# Designing a minibinder for Gep4

The target is the mitochondrial phosphatidylglycerophosphatase Gep4.

Target sequence: MSSFNLSATLHVFHLLTQPQNLIPALRIPTFADLPIPLSQALTTASGIRPDIRALVLDKDNCFAEPDSSVVYPAYKDHFKRLKEAYPGDKILIVSNTAGTRSMDPEFRLADALERETGLRVLRHSAKKPDPECINEIMDFFLKSPSAGVDKASQVAVVGDRILTDIAMANRMGAWGVWIEKGVVPMNTLPIRLEQAWLRKVENSGYKGVRPL

Starting binder: SKKFDFPGFIASDDLDDPDDRAFAKATKRAIKTVQKLRGGDDSNTFTDAQEALIMFLAFAEYMNWLYDQ

Here is the predicted structure of the unmutated complex.
């Protein structure tokens, strides 16, 4: 029997009442299509270019195959360019598998991912999109001088899952960048339904929330 | 816009993926709950409000299952 998680239930309730929070700020086919610098592809609510200073990257079906700690070969050059544009602690990897206490209790996956990418991997107990995970992400950036972040609207979240990555970005006041095609085609029931939900919301005339 | 066919969506016989099994169970329970709430009408035709409630209940149960993994 699954334990009740109030945070997960409230997240889905908030998406029902505020369905614009399903809508990504940017959608791209693959990780290799991520604009660099990202700010050039986005516009704030007031019509200007946002000041995006840091990125949160999902791992699975974002820049790596599921169960892999290495950057997918086809994305290696783009990954390198991204690291050059966002040096220091400006990129944080946040995975619900690598670095979570439940799925990676000794953090061996997080350690391997840090070695292979040269990037920091968040160690966290709360999974995306839990508000405590949002707090841990912002705490990391706010405590790091090299990140240069002082508010969530300077952060973009890049990932393949609407209900976790994109919804979390919108909930925290950051920019959600949705990767439409994973490294491995994933067509599970929850993935298909979250995308159908997004299409229904867009067809009903809702517009995405833009930070600032 | 088209109505979402929840029964057809979960009628797949290929539920080898644990995520698919968890989500299909959650969706079946959500459908039954909504049918019960509307007076026990077992038809699989739903209003927009009923669809939203099915989606809420299914994803809430599925997300709870995910957090337990």
């Amino acid at each position: 029997m699954s334990s009740f998680n109030l945070s997960a239930t409230l997240h889905v309730f908030h998406l029902l009442t505020q369905p614009q929070n399903l809508i990504p700020a940017l959608r791209i086919p693959t990780f290799a299509d991520l604009p660099i610098p990202l700010s050039q592809a986005l516009t704030t609510a007031s019509g200007i270019r946002p000041d995006i200073r840091a990125l949160v990257l999902d791992k699975d079906n974002c820049f790596a195959e599921p169960d892999s700690s290495v950057v997918y070969p086809a994305y290696k050059d783009h990954f390198k360019r991204l690291k050059e544009a966002y040096p220091g602690d400006k990129i944080l990897i946040v995975s619900n598998t690598a670095g979570t206490r439940s799925m990676d209790p000794e953090f061996r996956l997080a350690d391997a991912l840090e070695r292979e990418t040269g990037l920091r991997v968040l160690r966290h107990s709360a999974k995306k999109p839990d508000p405590e995970c949002i707090n841990e992400i912002m705490d990391f950036f706010l405590k790091s001088p090299s990140a240069g972040v002082d508010k969530a609207s300077q952060v973009a979240v890049v990932g393949d899952r609407i209900l976790t990555d994109i919804a979390m970005a919108n909930r925290m006041g950051a920019w959600g960048v949705w990767i439409e095609k994973g490294v491995v085609p994933m067509n599970t029931l929850p993935i298909r339904l979250e995308q159908a939900w997004l299409r229904k919301v867009e067809n009903s005339g809702y517009k995405g929330v833009r930070p600032l | 816009s088209k109505k979402f066919d929840f029964p057809g969506f979960i009628a797949s016989d290929d539920l080898d993926d644990p995520d698919d099994r968890a989500f299909a169970k959650a969706t079946k329970r959500a459908i039954k709950t909504v049918q019960k709430l509307r007076g026990g009408d077992d038809s699989n035709t739903f209003t927009d409000a009923q669809e939203a409630l099915i989606m809420f209940l299914a994803f809430a149960e599925y997300m709870n299952w995910l957090y337990d993994q």

All structures and outcomes here are computed rather than measured, so real binding may differ.

## Around the target's Leu189 and Leu193

Problem: Sort the binder swap Phe4Gln into one of three bins: stronger binder, weaker binder, or no change.

Solution: Weaker binder, by prediction. The binder's loop residue Phe4 rests against the target's Leu193, and with glutamine the candidate cannot be placed reliably. A polar amide probably covers leucine poorly. The starting design remains the current lead.

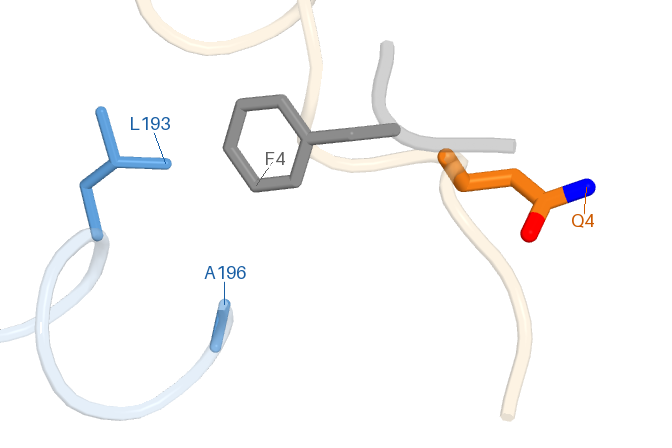
Phe4Gln overlaid on the earlier pose near target Leu193 and Ala196, with the old side chain gray, the new one orange and target residues blue. Only one of the repeated predictions is pictured each time, with dashes for its possible hydrogen bonds; a bond that most other predictions lack is treated as absent in the text.

Problem: Does Asp20Phe/Phe59Glu help or hurt?

Solution: It hurts predicted binding and is dropped. In the current lead, Asp20 on helix 2 hydrogen-bonds to the backbone of target Leu189, while Phe59 on helix 3 nestles among target Val12, Leu163, Leu193, Glu194 and Trp197. The candidate has no dependable pose. Losing a hydrogen-bond acceptor or adding charge to a largely hydrophobic site could each contribute.

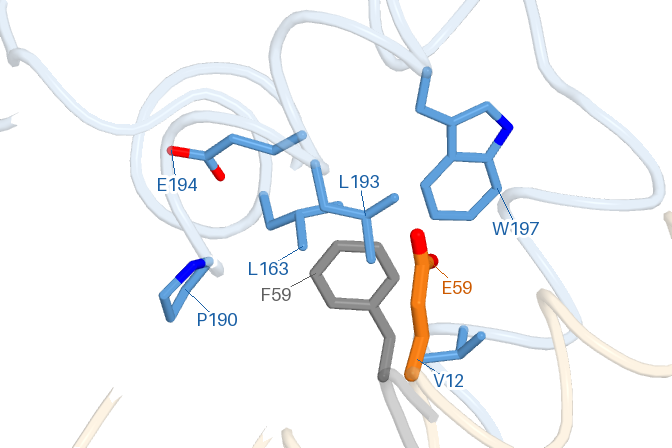
Phe59Glu among target Val12, Leu163, Leu193 and Trp197.

Problem: If we make Phe4Glu/Asp20Glu, do we lose affinity?

Solution: Yes, predicted affinity falls, so neither swap stays. One replaces the ring against target Leu193 with a charge, and the other lengthens the side chain that reaches target Leu189's backbone. The binder's placement becomes uncertain, and the two effects cannot be separated.

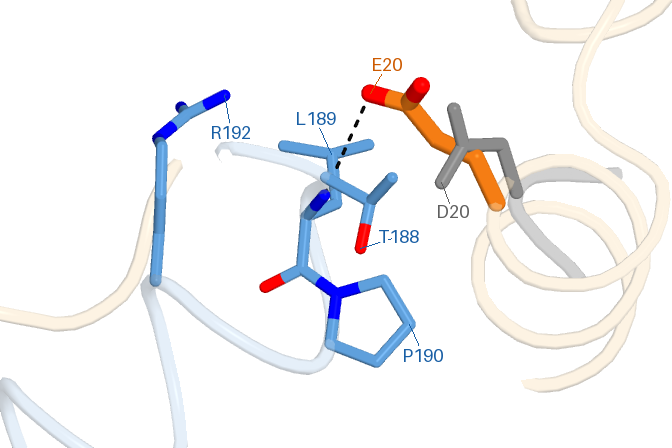
Asp20Glu beside target Thr188, Leu189, Pro190 and Arg192.

## The target's loops at Asn96 and Lys127

Problem: What happens to binding in the Leu66Tyr candidate?

Solution: It is predicted to go up. Leu66, late in binder helix 3, makes a backbone hydrogen bond to target Lys127. Tyrosine keeps that bond and adds another to target Asn96, suggesting that its hydroxyl suits this polar spot. This candidate becomes the current lead.

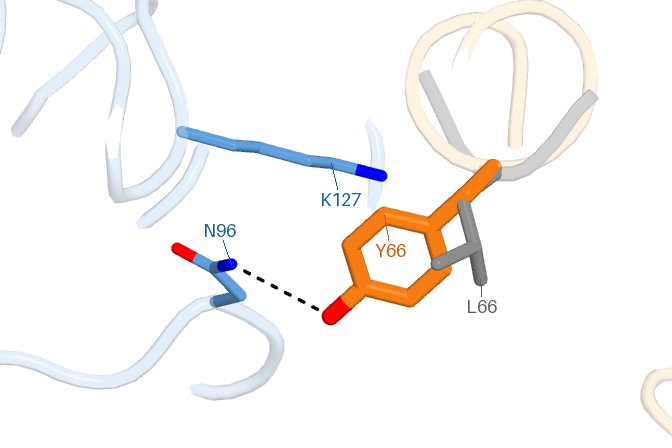
Leu66Tyr with target Asn96 and Lys127.

## The hydrophobic face

Problem: Phe9Trp/Phe59Glu: keep or toss, binding-wise?

Solution: Either. Predicted binding is about the same, and the current lead stands. Binder Phe9, on helix 1, touches target Leu189, Arg192 and Leu193, whereas tryptophan touches Leu193 and Ala196. Binder Glu59 retains only target Val12 and Leu163. Meanwhile, binder Phe4 gains target Ala196, Trp197 and Lys200, which may offset the losses.

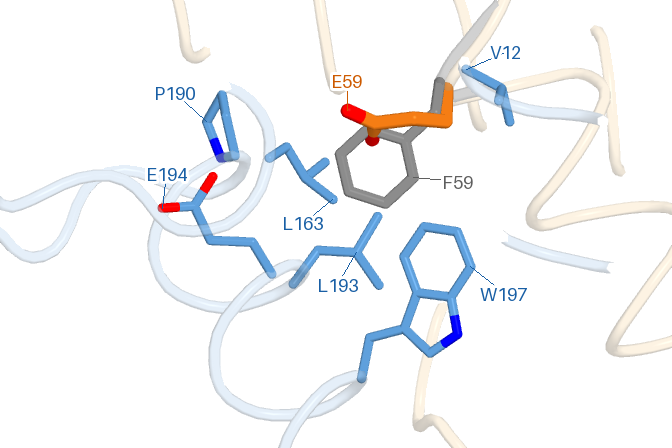
Phe59Glu with target Val12, Leu163, Glu194 and Trp197.

Problem: Does Phe23Tyr belong under stronger binder, weaker binder, or no change?

Solution: A far weaker binder is predicted, and the swap is rejected. Phe23, on binder helix 2, lies against target Leu189, Pro190 and Leu193. With just a hydroxyl added, no convincing complex emerges. These nonpolar neighbors may offer it neither room nor a hydrogen-bond partner.

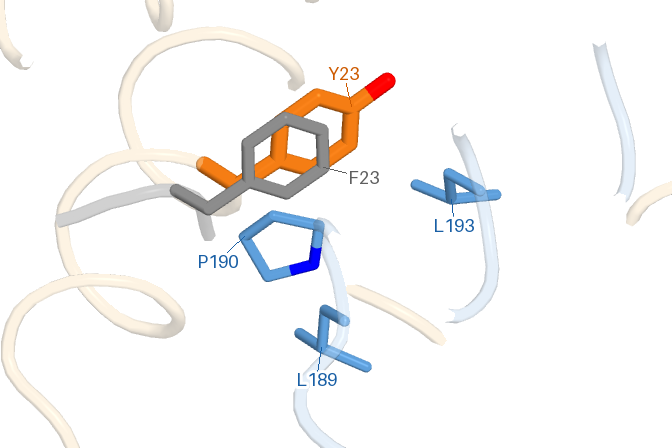
Phe23Tyr against target Leu189, Pro190 and Leu193.

## The edges of the interface

Problem: Does Glu61Asp/Tyr67Phe help or hurt?

Solution: It hurts modelled binding, so the current lead holds. Binder Glu61 has no lasting target contact, while Tyr67 sits against target Asn5, Ala8 and Pro129. The candidate's pose is unresolved. The missing hydroxyl could matter, as could aspartate's weaker preference for helices, but neither is isolated.

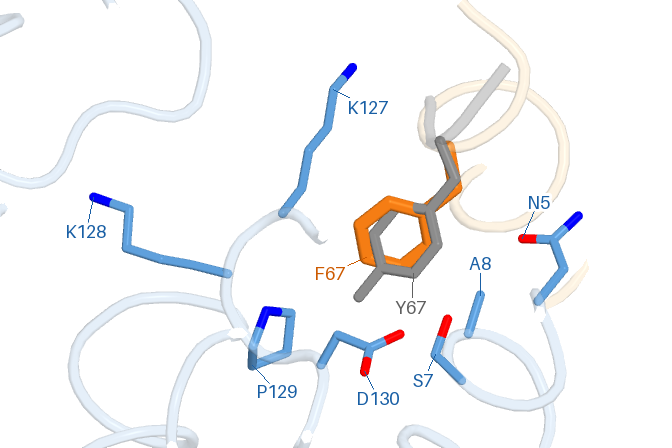
Tyr67Phe near target Asn5, Ala8, Pro129 and Asp130.

Problem: If we make Asp13Ala, do we lose affinity?

Solution: No, we are predicted to gain it. Asp13, in a binder loop, has no regular partner on the target, but alanine meets target Leu189, where a methyl group plausibly fits better than a charge. Binder Ser12 and Tyr67 gain hydrogen bonds to target Arg192 and the Asp130 backbone, respectively, although binder Ala60 loses target Thr9. Ala13 joins Tyr66 in the current lead.

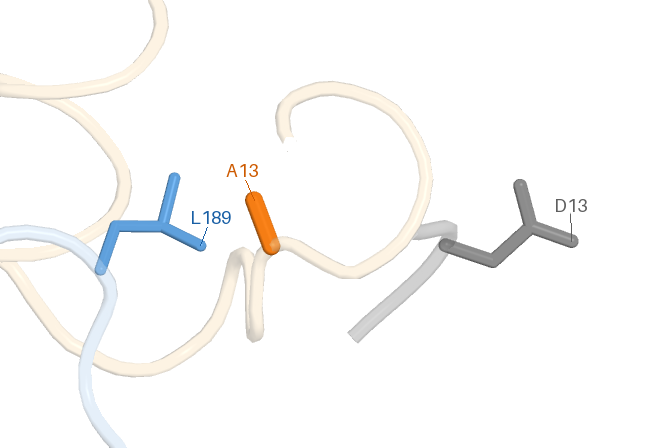
Asp13Ala beside target Leu189, with the old binder overlaid on the new pose.

Problem: What happens to binding in the Phe59Glu/Gln69Phe candidate?

Solution: It is expected to stay put, and neither swap is adopted. Binder Glu59 keeps target Val12 and Leu163 but gives up Pro190, Leu193, Glu194 and Trp197. The binder's terminal Gln69 only grazes the target, whereas Phe69 makes backbone hydrogen bonds to target Ser102 and Lys127, perhaps compensating. Binder Tyr67 also loses target Pro129, and binder Asp68 its bond to target Ser3's backbone.

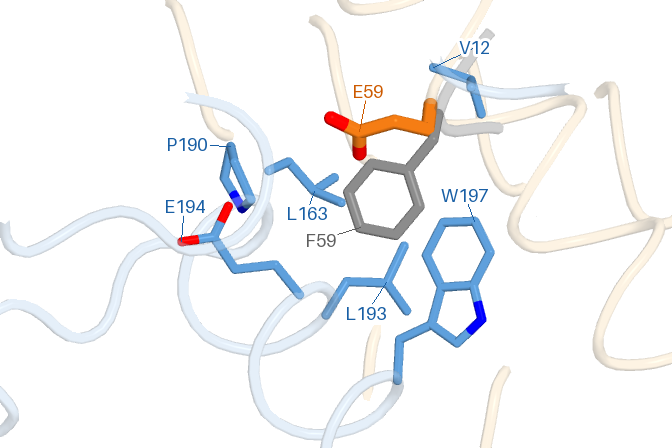
Phe59Glu surrounded by target Val12, Leu163, Pro190, Leu193 and Trp197.

## Binder helix 2 against the target's Leu189

Problem: Asp20Glu: keep or toss, binding-wise?

Solution: Toss; computed binding worsens. Glutamate preserves aspartate's contacts with target Thr188 and Leu189, including the backbone hydrogen bond, so the local contacts do not explain the decline. Elsewhere, binder Tyr67 loses target Pro129, possibly because the longer side chain shifts the binder.

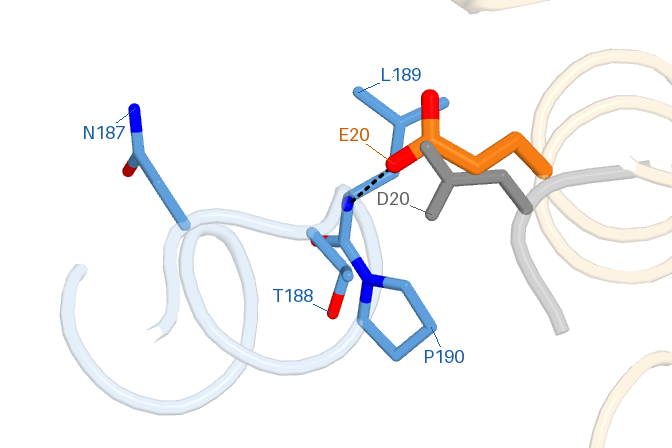
Asp20Glu alongside target Asn187, Thr188, Leu189 and Pro190.

Problem: Sort Asp20Ile into a bin: stronger binder, weaker binder, or no change.

Solution: A much weaker binder in the prediction, so Asp20 stays. Isoleucine's side chain cannot accept the hydrogen bond from target Leu189's backbone, and the candidate finds no settled position. Leaving that backbone group unpaired is a likely cost.

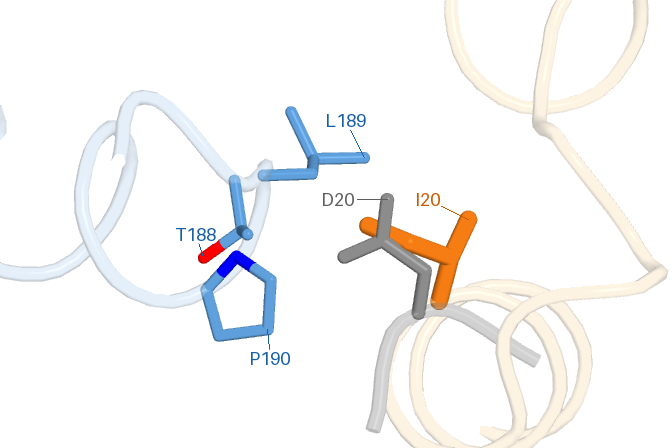
Asp20Ile near target Thr188, Leu189 and Pro190.

Problem: Does Asp20Lys/Asp68Leu help or hurt?

Solution: It hurts predicted binding badly and is discarded. Lysine cannot replace aspartate as an acceptor at target Leu189, and leucine lacks the carboxylate that suits binder Asp68's hydrogen bonds to target Ser3. No trustworthy pose remains. The earlier swaps make position 20 a suspect, though both changes may contribute.

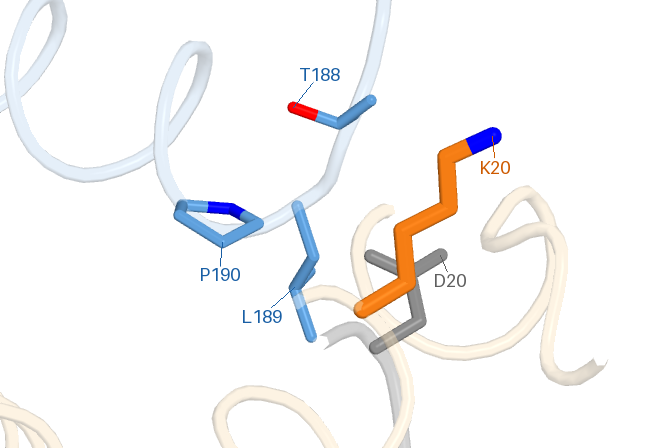
Asp20Lys near target Thr188, Leu189 and Pro190.

Problem: If we make Ala24Tyr/Trp65His, do we lose affinity?

Solution: Yes, modelled affinity falls, and the current lead is unchanged. Binder position 24 only brushes target Leu189 with either side chain, and histidine gives up binder Trp65's faint contact with target Ser2. Binder Tyr67 also loses its hydrogen bond to target Asp130's backbone. These small changes do not single out a cause.

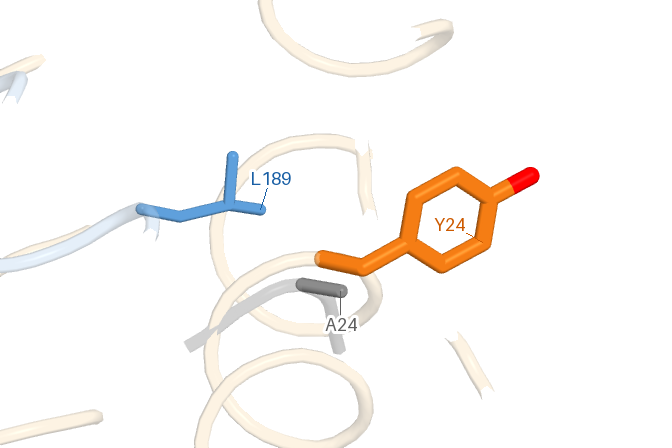
Ala24Tyr next to target Leu189.

Problem: What happens to binding in the Phe23Met candidate?

Solution: It is predicted to rise sharply. Methionine touches target Leu189, Pro190 and Leu193, just as phenylalanine does. Its flexible, nonpolar chain may fit them better than a rigid ring, which would also agree with tyrosine's poor showing. Binder Met55 gains target Lys200, while binder Asn64 loses target Phe4. Met23 enters the current lead.

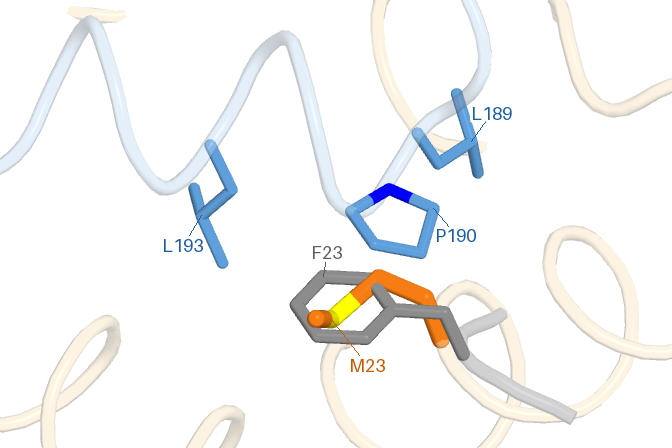
Phe23Met against target Leu189, Pro190 and Leu193.

## Binder helix 3 and the target's N-terminal region

Problem: Asp68Gly: keep or toss, binding-wise?

Solution: Either. Predicted binding is essentially unaffected, and the current lead keeps Asp68. In this background neither residue holds a persistent target contact, so there is probably little to lose. Binder Asn64 gains a hydrogen bond to target Ser3's backbone, without evident benefit.

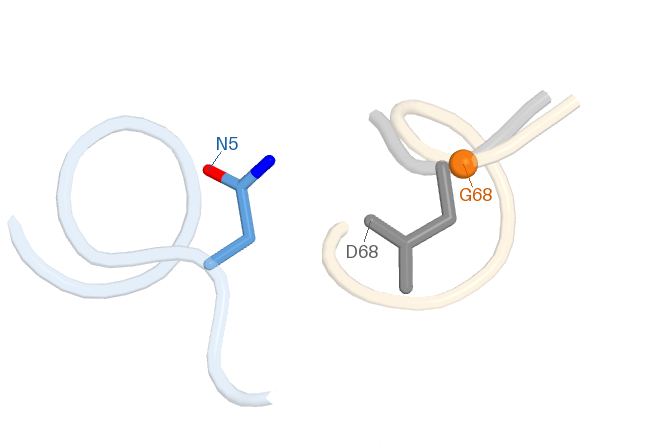
Asp68Gly near target Asn5.

Problem: Which bin fits Ala60Val/Tyr67Ala: stronger binder, weaker binder, or no change?

Solution: Stronger binder, as modelled, and both swaps are kept. Binder position 60 still touches target Val12, which valine may cover more fully. Binder Ala67 retains target Asn5 but gives up Ala8, Pro129 and the Asp130 backbone bond. Binder Met63 now reaches target Pro129, perhaps using the vacated space, while binder Asp48 loses its salt bridge to target Lys200. The credit belongs to the pair.

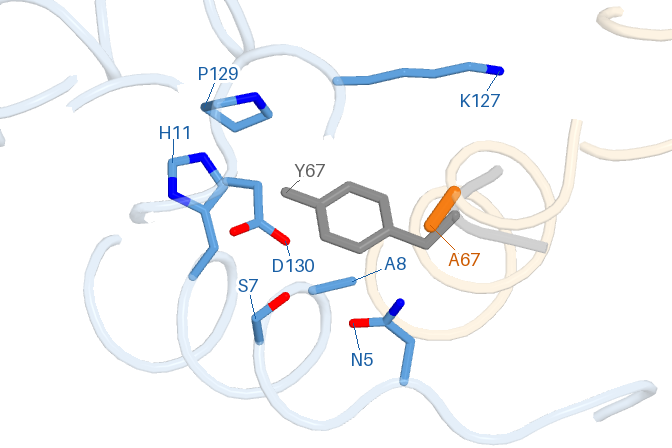
Tyr67Ala among target Asn5, Ala8, Pro129 and Asp130.

## The whole interface

The best design carries Asp13Ala/Phe23Met/Ala60Val/Leu66Tyr/Tyr67Ala. Its interface is modelled with confidence, and it is predicted to bind far better than the start.

Final binder: SKKFDFPGFIASADLDDPDDRAMAKATKRAIKTVQKLRGGDDSNTFTDAQEALIMFLAFVEYMNWYADQ

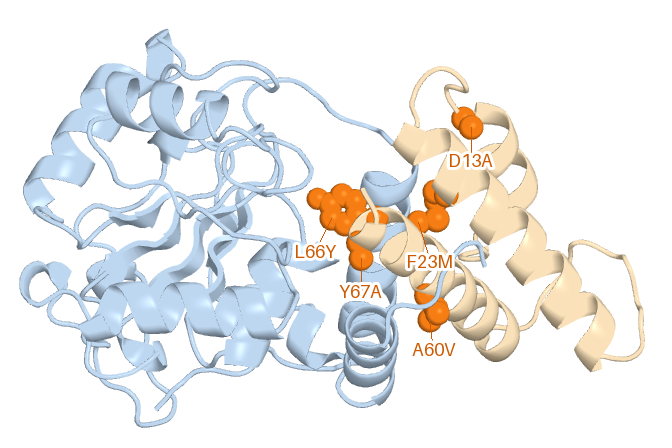
The final complex, with the target pale blue, the binder pale orange and the side chains that differ from the start as orange spheres.

The predictions favor nonpolar cover for the target's Leu189, Pro190 and Leu193, supplied by binder Phe4, Phe9, Ala13 and especially Met23. Beside that patch, they favor a short hydrogen-bond acceptor, binder Asp20, facing target Leu189's backbone.

Along binder helix 3, hydrophobic Phe56, Phe59, Val60 and Met63 gather around target Val12, with Val60 favored together with a small Ala67. Glutamate at binder position 59 is tolerated in some pairings but brings no net gain. Polar contacts flank these surfaces: binder Tyr66 bonds to target Asn96, binder Asn64 to target Asn5 and Thr9, and binder Glu51 pairs with target Lys200.

On the binder, the predictions argue against a polar residue at position 4, tyrosine at 23, and replacing Asp20, even with glutamate.